# Interface requirements of a minibinder against bacterial hypoxanthine phosphoribosyltransferase

The target is a bacterial hypoxanthine phosphoribosyltransferase, an enzyme of purine salvage. Its site consists mostly of loops, with some helix and strand, and is approached by a helical minibinder of 68 residues. All structures and outcomes here are computed rather than measured, so every effect on binding is a prediction.

Target sequence: MLYTAQDISERVSSLARQISDDYRDSRPILIGVQRGFICFMADLIRQIAVPLDIDFMTISYYSGSNASMVRITKDMDLEVAGRDVLLVEDIVDTGITLNYLLNHLRSKNPASLKVCTLLDRKVRRLIDIKIDYVGFELPDEFVVGYGLDYHEEYRNLPFIGIPGIKETPDNKPC

Starting binder: MTLKEELEELVKKYDGEPRDDETYRKFLKEIREIQKKYPGMPKEEMYEYLTEALFLYDKKGYYKYLLR

Co-folded model of the target and the binder:
Amino acid sequence: MLYTAQDISERVSSLARQISDDYRDSRPILIGVQRGFICFMADLIRQIAVPLDIDFMTISYYSGSNASMVRITKDMDLEVAGRDVLLVEDIVDTGITLNYLLNHLRSKNPASLKVCTLLDRKVRRLIDIKIDYVGFELPDEFVVGYGLDYHEEYRNLPFIGIPGIKETPDNKPC
Amino acid sequence: MTLKEELEELVKKYDGEPRDDETYRKFLKEIREIQKKYPGMPKEEMYEYLTEALFLYDKKGYYKYLLR
Repeated sequence: MLYTAQDISERVSSLARQISDDYRDSRPILIGVQRGFICFMADLIRQIAVPLDIDFMTISYYSGSNASMVRITKDMDLEVAGRDVLLVEDIVDTGITLNYLLNHLRSKNPASLKVCTLLDRKVRRLIDIKIDYVGFELPDEFVVGYGLDYHEEYRNLPFIGIPGIKETPDNKPC
Repeated sequence: MTLKEELEELVKKYDGEPRDDETYRKFLKEIREIQKKYPGMPKEEMYEYLTEALFLYDKKGYYKYLLR
């Protein structure tokens, strides 16, 4: 176990206070990126002490000749032009997906755009990117729980842990 | 050899490797070494090549959770 449910609760409460203070004169739009965000965003928004709106996006990855490898398959419904926007992520690794999403959101002309992530795995970063609110700086470990999955398993764990599942080069399923 | 070609060759080098977290960590380290060879590459161009390489590496979707 890497972060207990209590560790997560205390850190989310601290983040919510910071966000509430920073946005005290605003009505921010919090945008979640499906699906790992779900536990974090639910707990976060219930502790933010300013009026807010929520929305979310879904992305996919695909290959095509000269096509972008990252696509938004469901975009936000809300208009973000002139609004204060906070993108809520479960984890940031390479920064590739986050960079794509930030460029997309910037093109919509928000009044401000910031990033909140529960987990920041800086050791895997390939491109520089600013993250405004960080829950935990994650070591170079694969983790599950609290919305984070491995093949759609473990999302419902109340904690974040390192799974004991190992794949071998010979991989003998069945 | 171009950056694109180096990245494609690196992805091919991993074709026979398992798609687990340890192997992905090694792959990322090698990606970083290739990046160092192209310090003058514009950031947006580098982003596009890295995105393509990661997608080709994980075209079966094993690492979709980690592209973030």

Each variant derives from the parent sequence, meaning the best design so far. Swaps are always in the binder, and residues numbered above 68 are always the target's.

## 1. F55M/Y65N

Phe55, in helix 3, rests against target Tyr61, Tyr62, Ser63 and Met69, while loop residue Tyr65 only grazes the target. The variant is flagged as probably indistinguishable from the parent sequence in predicted binding. Met55 touches only target Ser68, and Asn65 remains peripheral. New backbone hydrogen bonds from the binder's tail may offset the lost packing. Neither swap is kept.

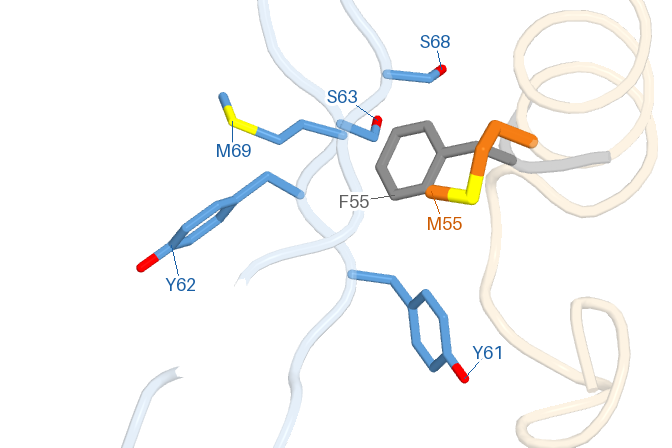
F55M with target Tyr61, Tyr62, Ser63, Ser68 and Met69, showing the old side chain in gray, the new in orange and the target in blue. Each close-up shows one of several predicted models, with close polar atoms joined by dashes; only those that persist from model to model count as bonds in the text.

## 2. F55L/Y62E

Phe55 again gives up its ring, and binder Tyr62, a loop residue without steady target contact, becomes glutamate. With these swaps, the binder is predicted to bind more strongly. Leu55 retains target Tyr61 and Met69 and adds target Ser68, while Glu62 finds no steady partner. Leucine may fit this patch better, although neither swap is tested alone. Both enter the parent sequence.

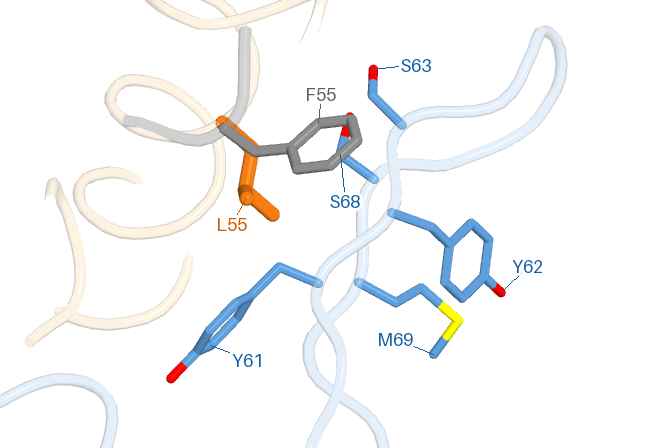
F55L with target Tyr61, Tyr62, Ser63, Ser68 and Met69.

## 3. L54R/R68E

Leu54, in helix 3, touches Leu126. The terminal Arg68 lies against Ile91 and Asp93, sharing a backbone hydrogen bond with the latter. The modelled variant engages the target less tightly than the parent sequence does. The pose shifts, Arg54 meets Ile96, and Glu68 holds no steady contact. Removing a positive charge near Arg121 apparently fails to repay the lost contacts.

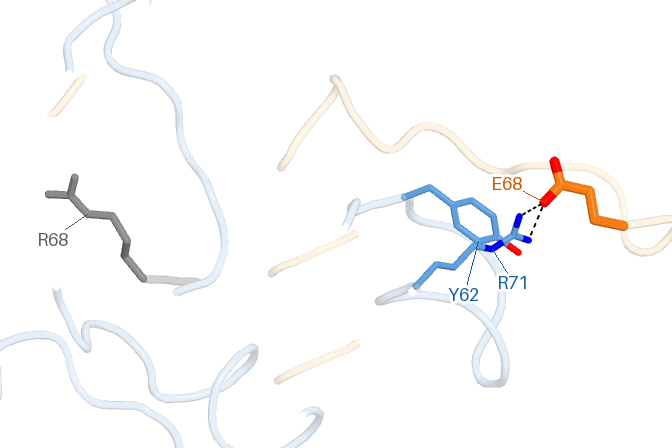
R68E with target Tyr62 and Arg71, the old binder overlaid on the new pose.

## 4. R25Y/Y65M

Arg25, in helix 2, forms a salt bridge with Asp140. Tyr65 now lies against Phe142, Asp149 and Tyr150, hydrogen-bonding to Asp149 and the His151 backbone. Prediction flags this pair as probably looser than the parent sequence. Tyr25 touches Arg124 and Asp140, and Met65 keeps only Phe142. Both positions lose polar bonds, and either loss could be responsible.

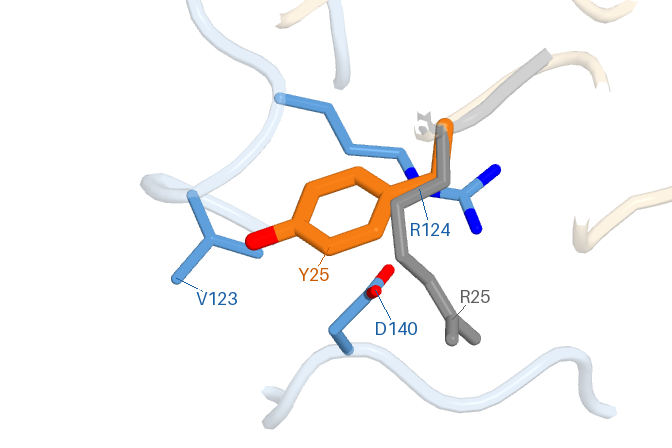
R25Y with target Val123, Arg124 and Asp140.

## 5. D21Y/L55Q

Asp21, in helix 2, forms a salt bridge with Arg124 and touches Phe142, while Leu55 contacts target Tyr61, Ser68 and Met69. If both are swapped, the binder is expected to bind less strongly. Tyr21 hydrogen-bonds to Arg121 and Arg124, and Gln55 to the backbone of target Gly64. These bonds may be poor substitutes for a charge pair and nonpolar packing.

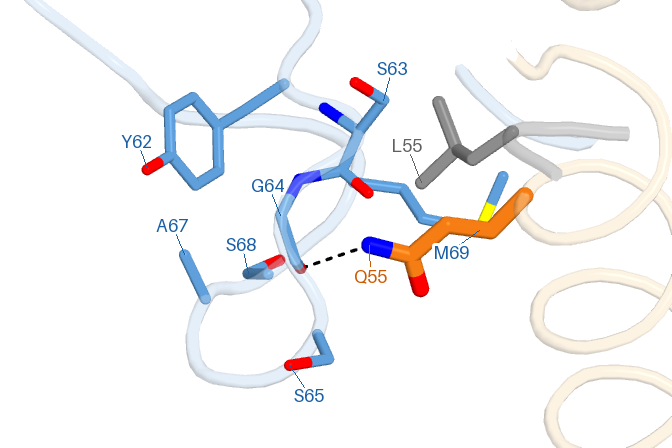
L55Q with target residues including Ser63, Gly64 and Met69.

## 6. Q35F/Y63L

Gln35, in helix 2, hydrogen-bonds to the Leu126 backbone, and binder loop residue Tyr63 brushes Arg124 and Phe142. The binder bearing these swaps is predicted to engage less tightly than the parent sequence. Phe35 has no steady contact, while Leu63 reaches target Tyr61. A ring may fit poorly at position 35, though the second swap could contribute.

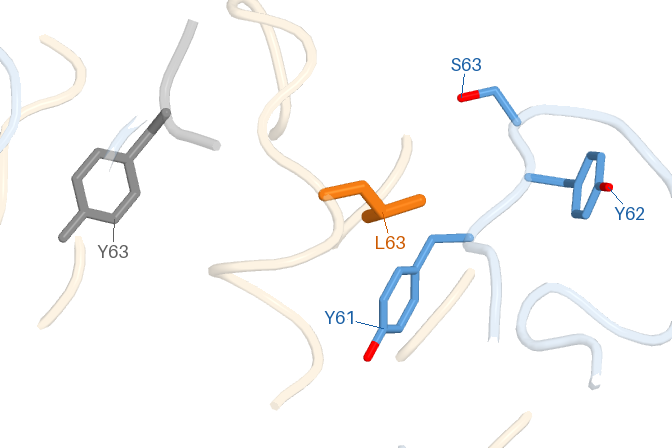
Y63L with target Tyr61, Tyr62 and Ser63, the old binder overlaid on the new pose.

## 7. Y47L/L55I

Tyr47, in helix 3, leans on Asn99 and Ile127, and Leu55 occupies the patch around Met69. Computed binding is probably indistinguishable from that of the parent sequence, which is retained. Leu47 keeps both partners, and Ile55 touches target Ser63 and Met69. The ring at position 47 therefore seems dispensable.

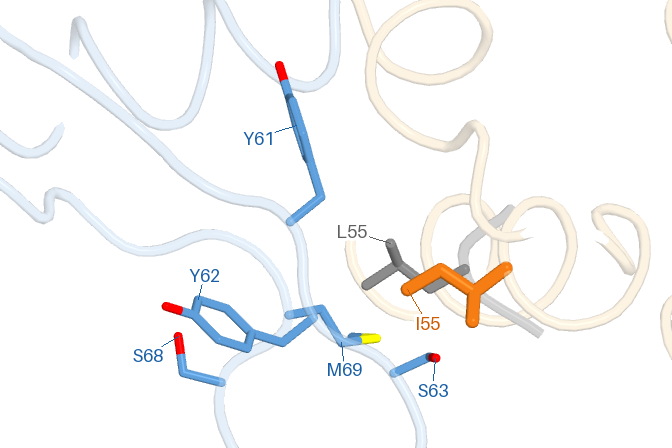
L55I with target Tyr61, Tyr62, Ser63, Ser68 and Met69.

## 8. Q35W

Gln35, the partner of the Leu126 backbone, is now replaced alone. With tryptophan here, the binder is predicted to bind less strongly. Trp35 touches Leu126 without the hydrogen bond, and the pose shifts. As with phenylalanine, a rigid, bulky ring appears difficult to accommodate.

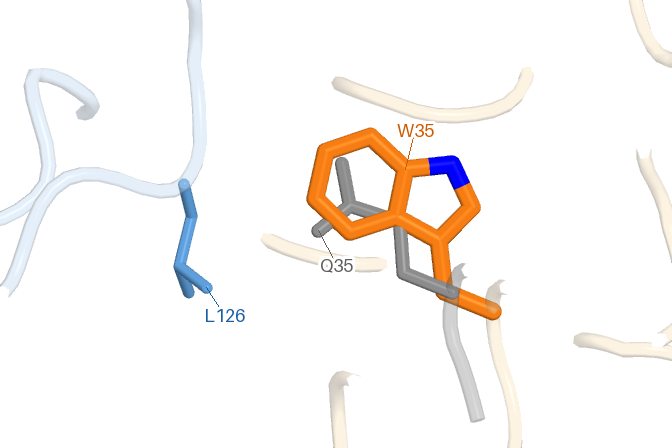
Q35W with target Leu126.

## 9. L54Y/R68A

These swaps replace Leu54, beside Leu126, and Arg68, against Ile91 and Asp93. The modelled variant engages the target far less tightly than the parent sequence does. Tyr54 meets Ile96, and Ala68 has no steady partner. In the shifted pose, binder Gln35 loses its hydrogen bond and binder Tyr65 leaves Phe142 and Tyr150. This wider disruption may explain the large effect.

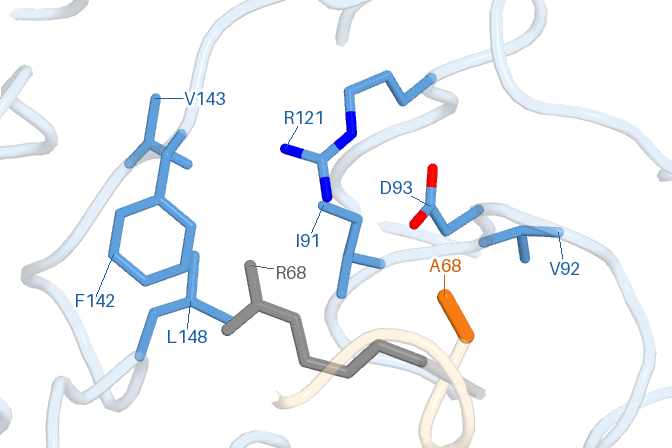
R68A with target residues including Ile91, Asp93 and Arg121.

## 10. Q35M

Methionine replaces Gln35, whose amide bonds to the Leu126 backbone. The prediction is that binding is probably indistinguishable from that of the parent sequence, so glutamine stays. Met35 lies against Leu126. The hydrogen bond thus seems replaceable when the side chain is slender and flexible, unlike the two aromatics.

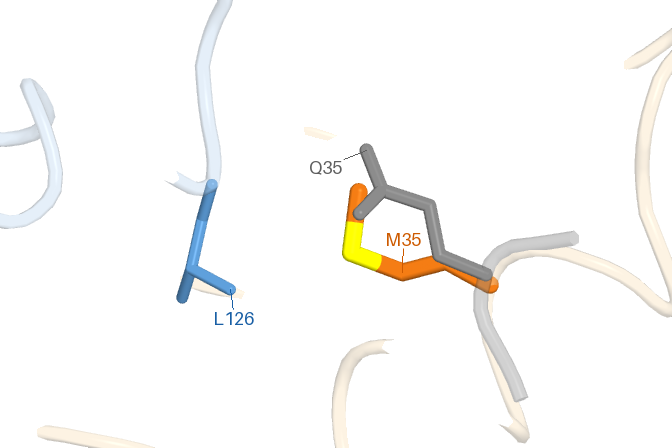
Q35M with target Leu126.

## 11. Y65V

Binder Tyr65, which contacts Phe142 and the Asp149 to His151 loop, is swapped alone. If it becomes valine, the binder is expected to bind less strongly. Val65 retains only Phe142, and the pose shifts. Valine presumably lacks the reach and the hydroxyl to hold that loop, and a new salt bridge from binder Arg68 to Asp149 does not compensate.

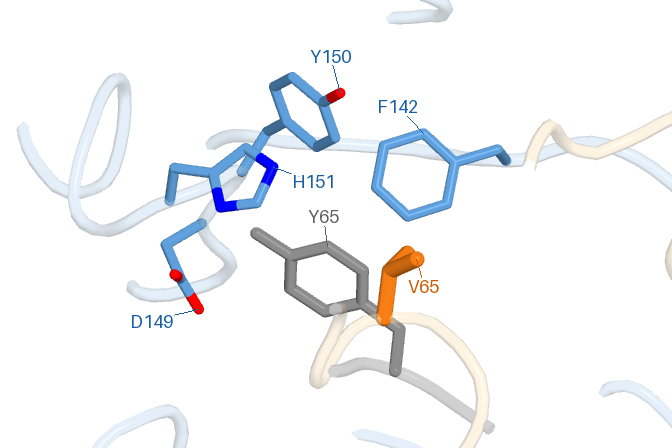
Y65V with target Phe142, Asp149, Tyr150 and His151.

## 12. P42E/Y47S

Pro42, in the loop before helix 3, has no steady target contact, whereas Tyr47 touches Asn99 and Ile127. The binder bearing both swaps is predicted to engage more tightly than the parent sequence. Glu42 remains unpartnered and Ser47 keeps Ile127. Binder Lys43 and Leu50 also reach Ile127, with Leu50 adding Leu126. The smaller serine may let helix 3 settle closer, but its effect cannot be separated from that of removing proline. Both swaps are carried forward.

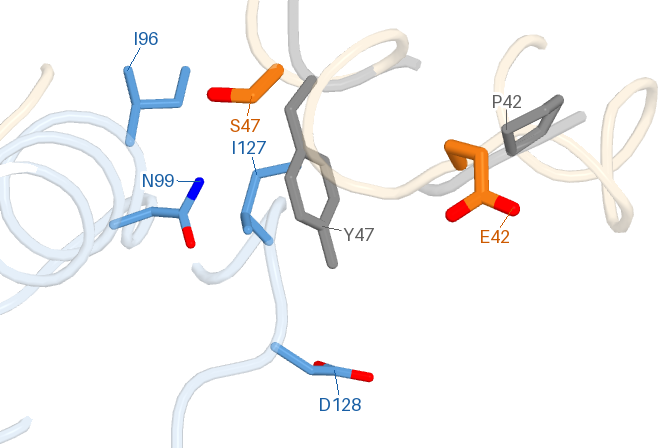
Y47S and P42E with target Ile96, Asn99, Ile127 and Asp128.

## 13. L3M

Leu3, in helix 1, has no lasting contact with the target. The swap is flagged as probably indistinguishable from the parent sequence in predicted binding and is not kept. Met3 makes no steady contact either, consistent with a conservative change outside the interface.

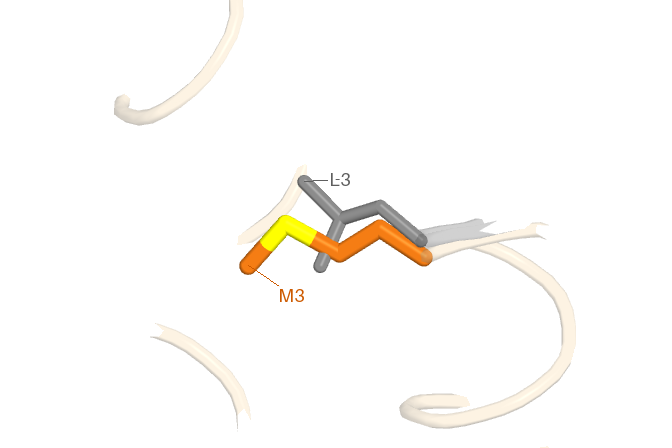
L3M, with no target residue close enough to draw.

## 14. R25K/K64Y

Arg25 holds Asp140 through a salt bridge and a hydrogen bond to its backbone, and loop residue Lys64 touches target Tyr61. With these swaps, the binder is expected to bind about as strongly, leaving the parent sequence unchanged. Lys25 keeps the hydrogen bond but not the salt bridge, and Tyr64 skims Asp149. That bridge may be dispensable while a positive hydrogen-bond donor remains.

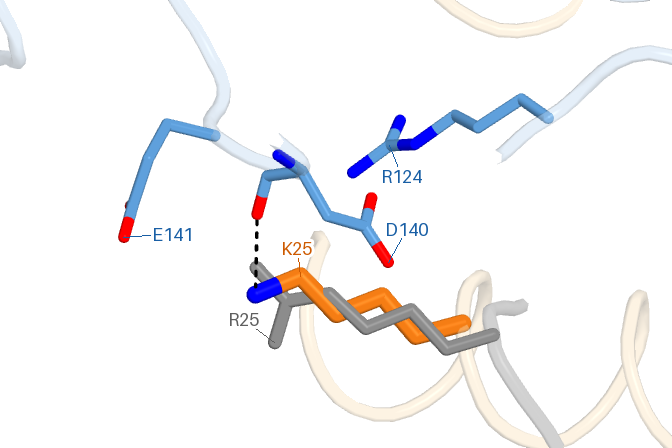
R25K with target Arg124, Asp140 and Glu141.

## 15. E52A/L54Q

In helix 3, Glu52 touches Met69, while Leu54 now only grazes Ile96 and Leu126. The modelled variant engages less tightly than the parent sequence. Ala52 loses contact, Gln54 meets Ile96, and binder Tyr65 loses its bonds to Asp149 and His151. The cost may therefore be partly indirect.

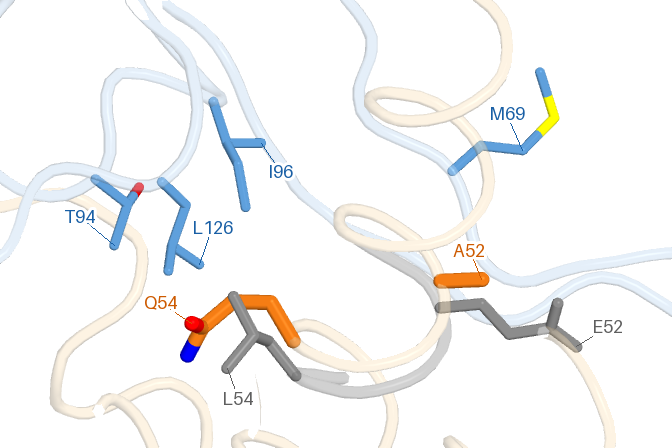
L54Q and E52A with target Met69, Thr94, Ile96 and Leu126.

## 16. R19K

Arg19 sits in the loop before helix 2, without a steady target partner. Prediction flags the swap as probably tighter than the parent sequence, and it is kept. Lys19 has no steady partner either. Elsewhere, binder Asp21 regains Phe142 and binder Arg32 reaches Leu126, but other contacts disappear. The contacts do not clearly explain the gain.

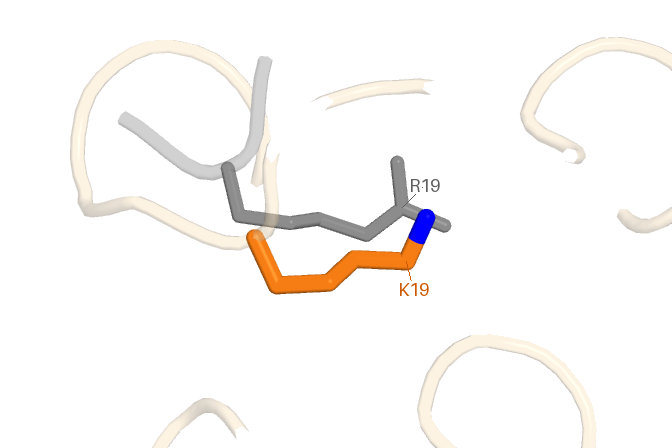
R19K, with no target residue close enough to draw.

## The final design and the target's preferences

The best design is variant 16, which carries R19K/P42E/Y47S/F55L/Y62E and is predicted to bind far better than the starting binder.

Final binder: MTLKEELEELVKKYDGEPKDDETYRKFLKEIREIQKKYPGMEKEEMSEYLTEALLLYDKKGEYKYLLR

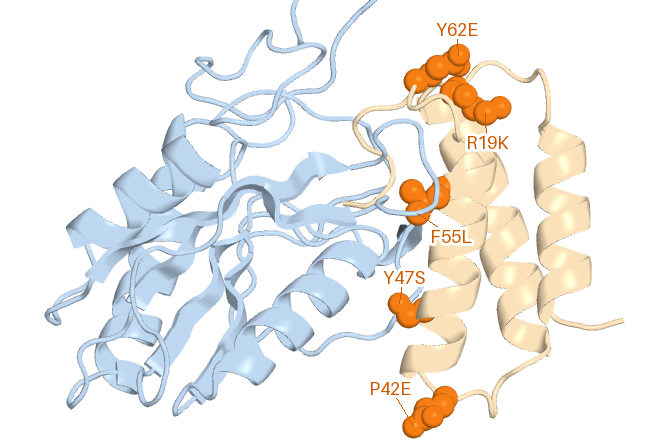
The final complex, with the target pale blue, the binder pale orange and side chains that differ from the start as orange spheres.

The predictions favor a largely nonpolar face over target Leu126 and Ile127, supplied by binder Leu28, Ile31, Met46 and Leu50, although none of these is varied. Beside it, binder Asp21 and Arg25 complement the charges of Arg124 and Asp140, with lysine apparently tolerated at 25. In the binder's tail, Leu67 rests on target Tyr61 and Ile96, and Arg68 on Ile91 and Asp93.

Single swaps give the clearest guidance, favoring tyrosine at binder position 65, to reach Asp149 and His151, and flexible glutamine or methionine at 35. Paired swaps suggest leucine or isoleucine at 55, against Met69, and a small residue at 47. The predictions argue against aromatic bulk at 35 and a short side chain at 65 once its loop contacts have formed. More tentatively, they disfavor tyrosine at 21, glutamine at 55, and replacing binder Leu54 or Arg68.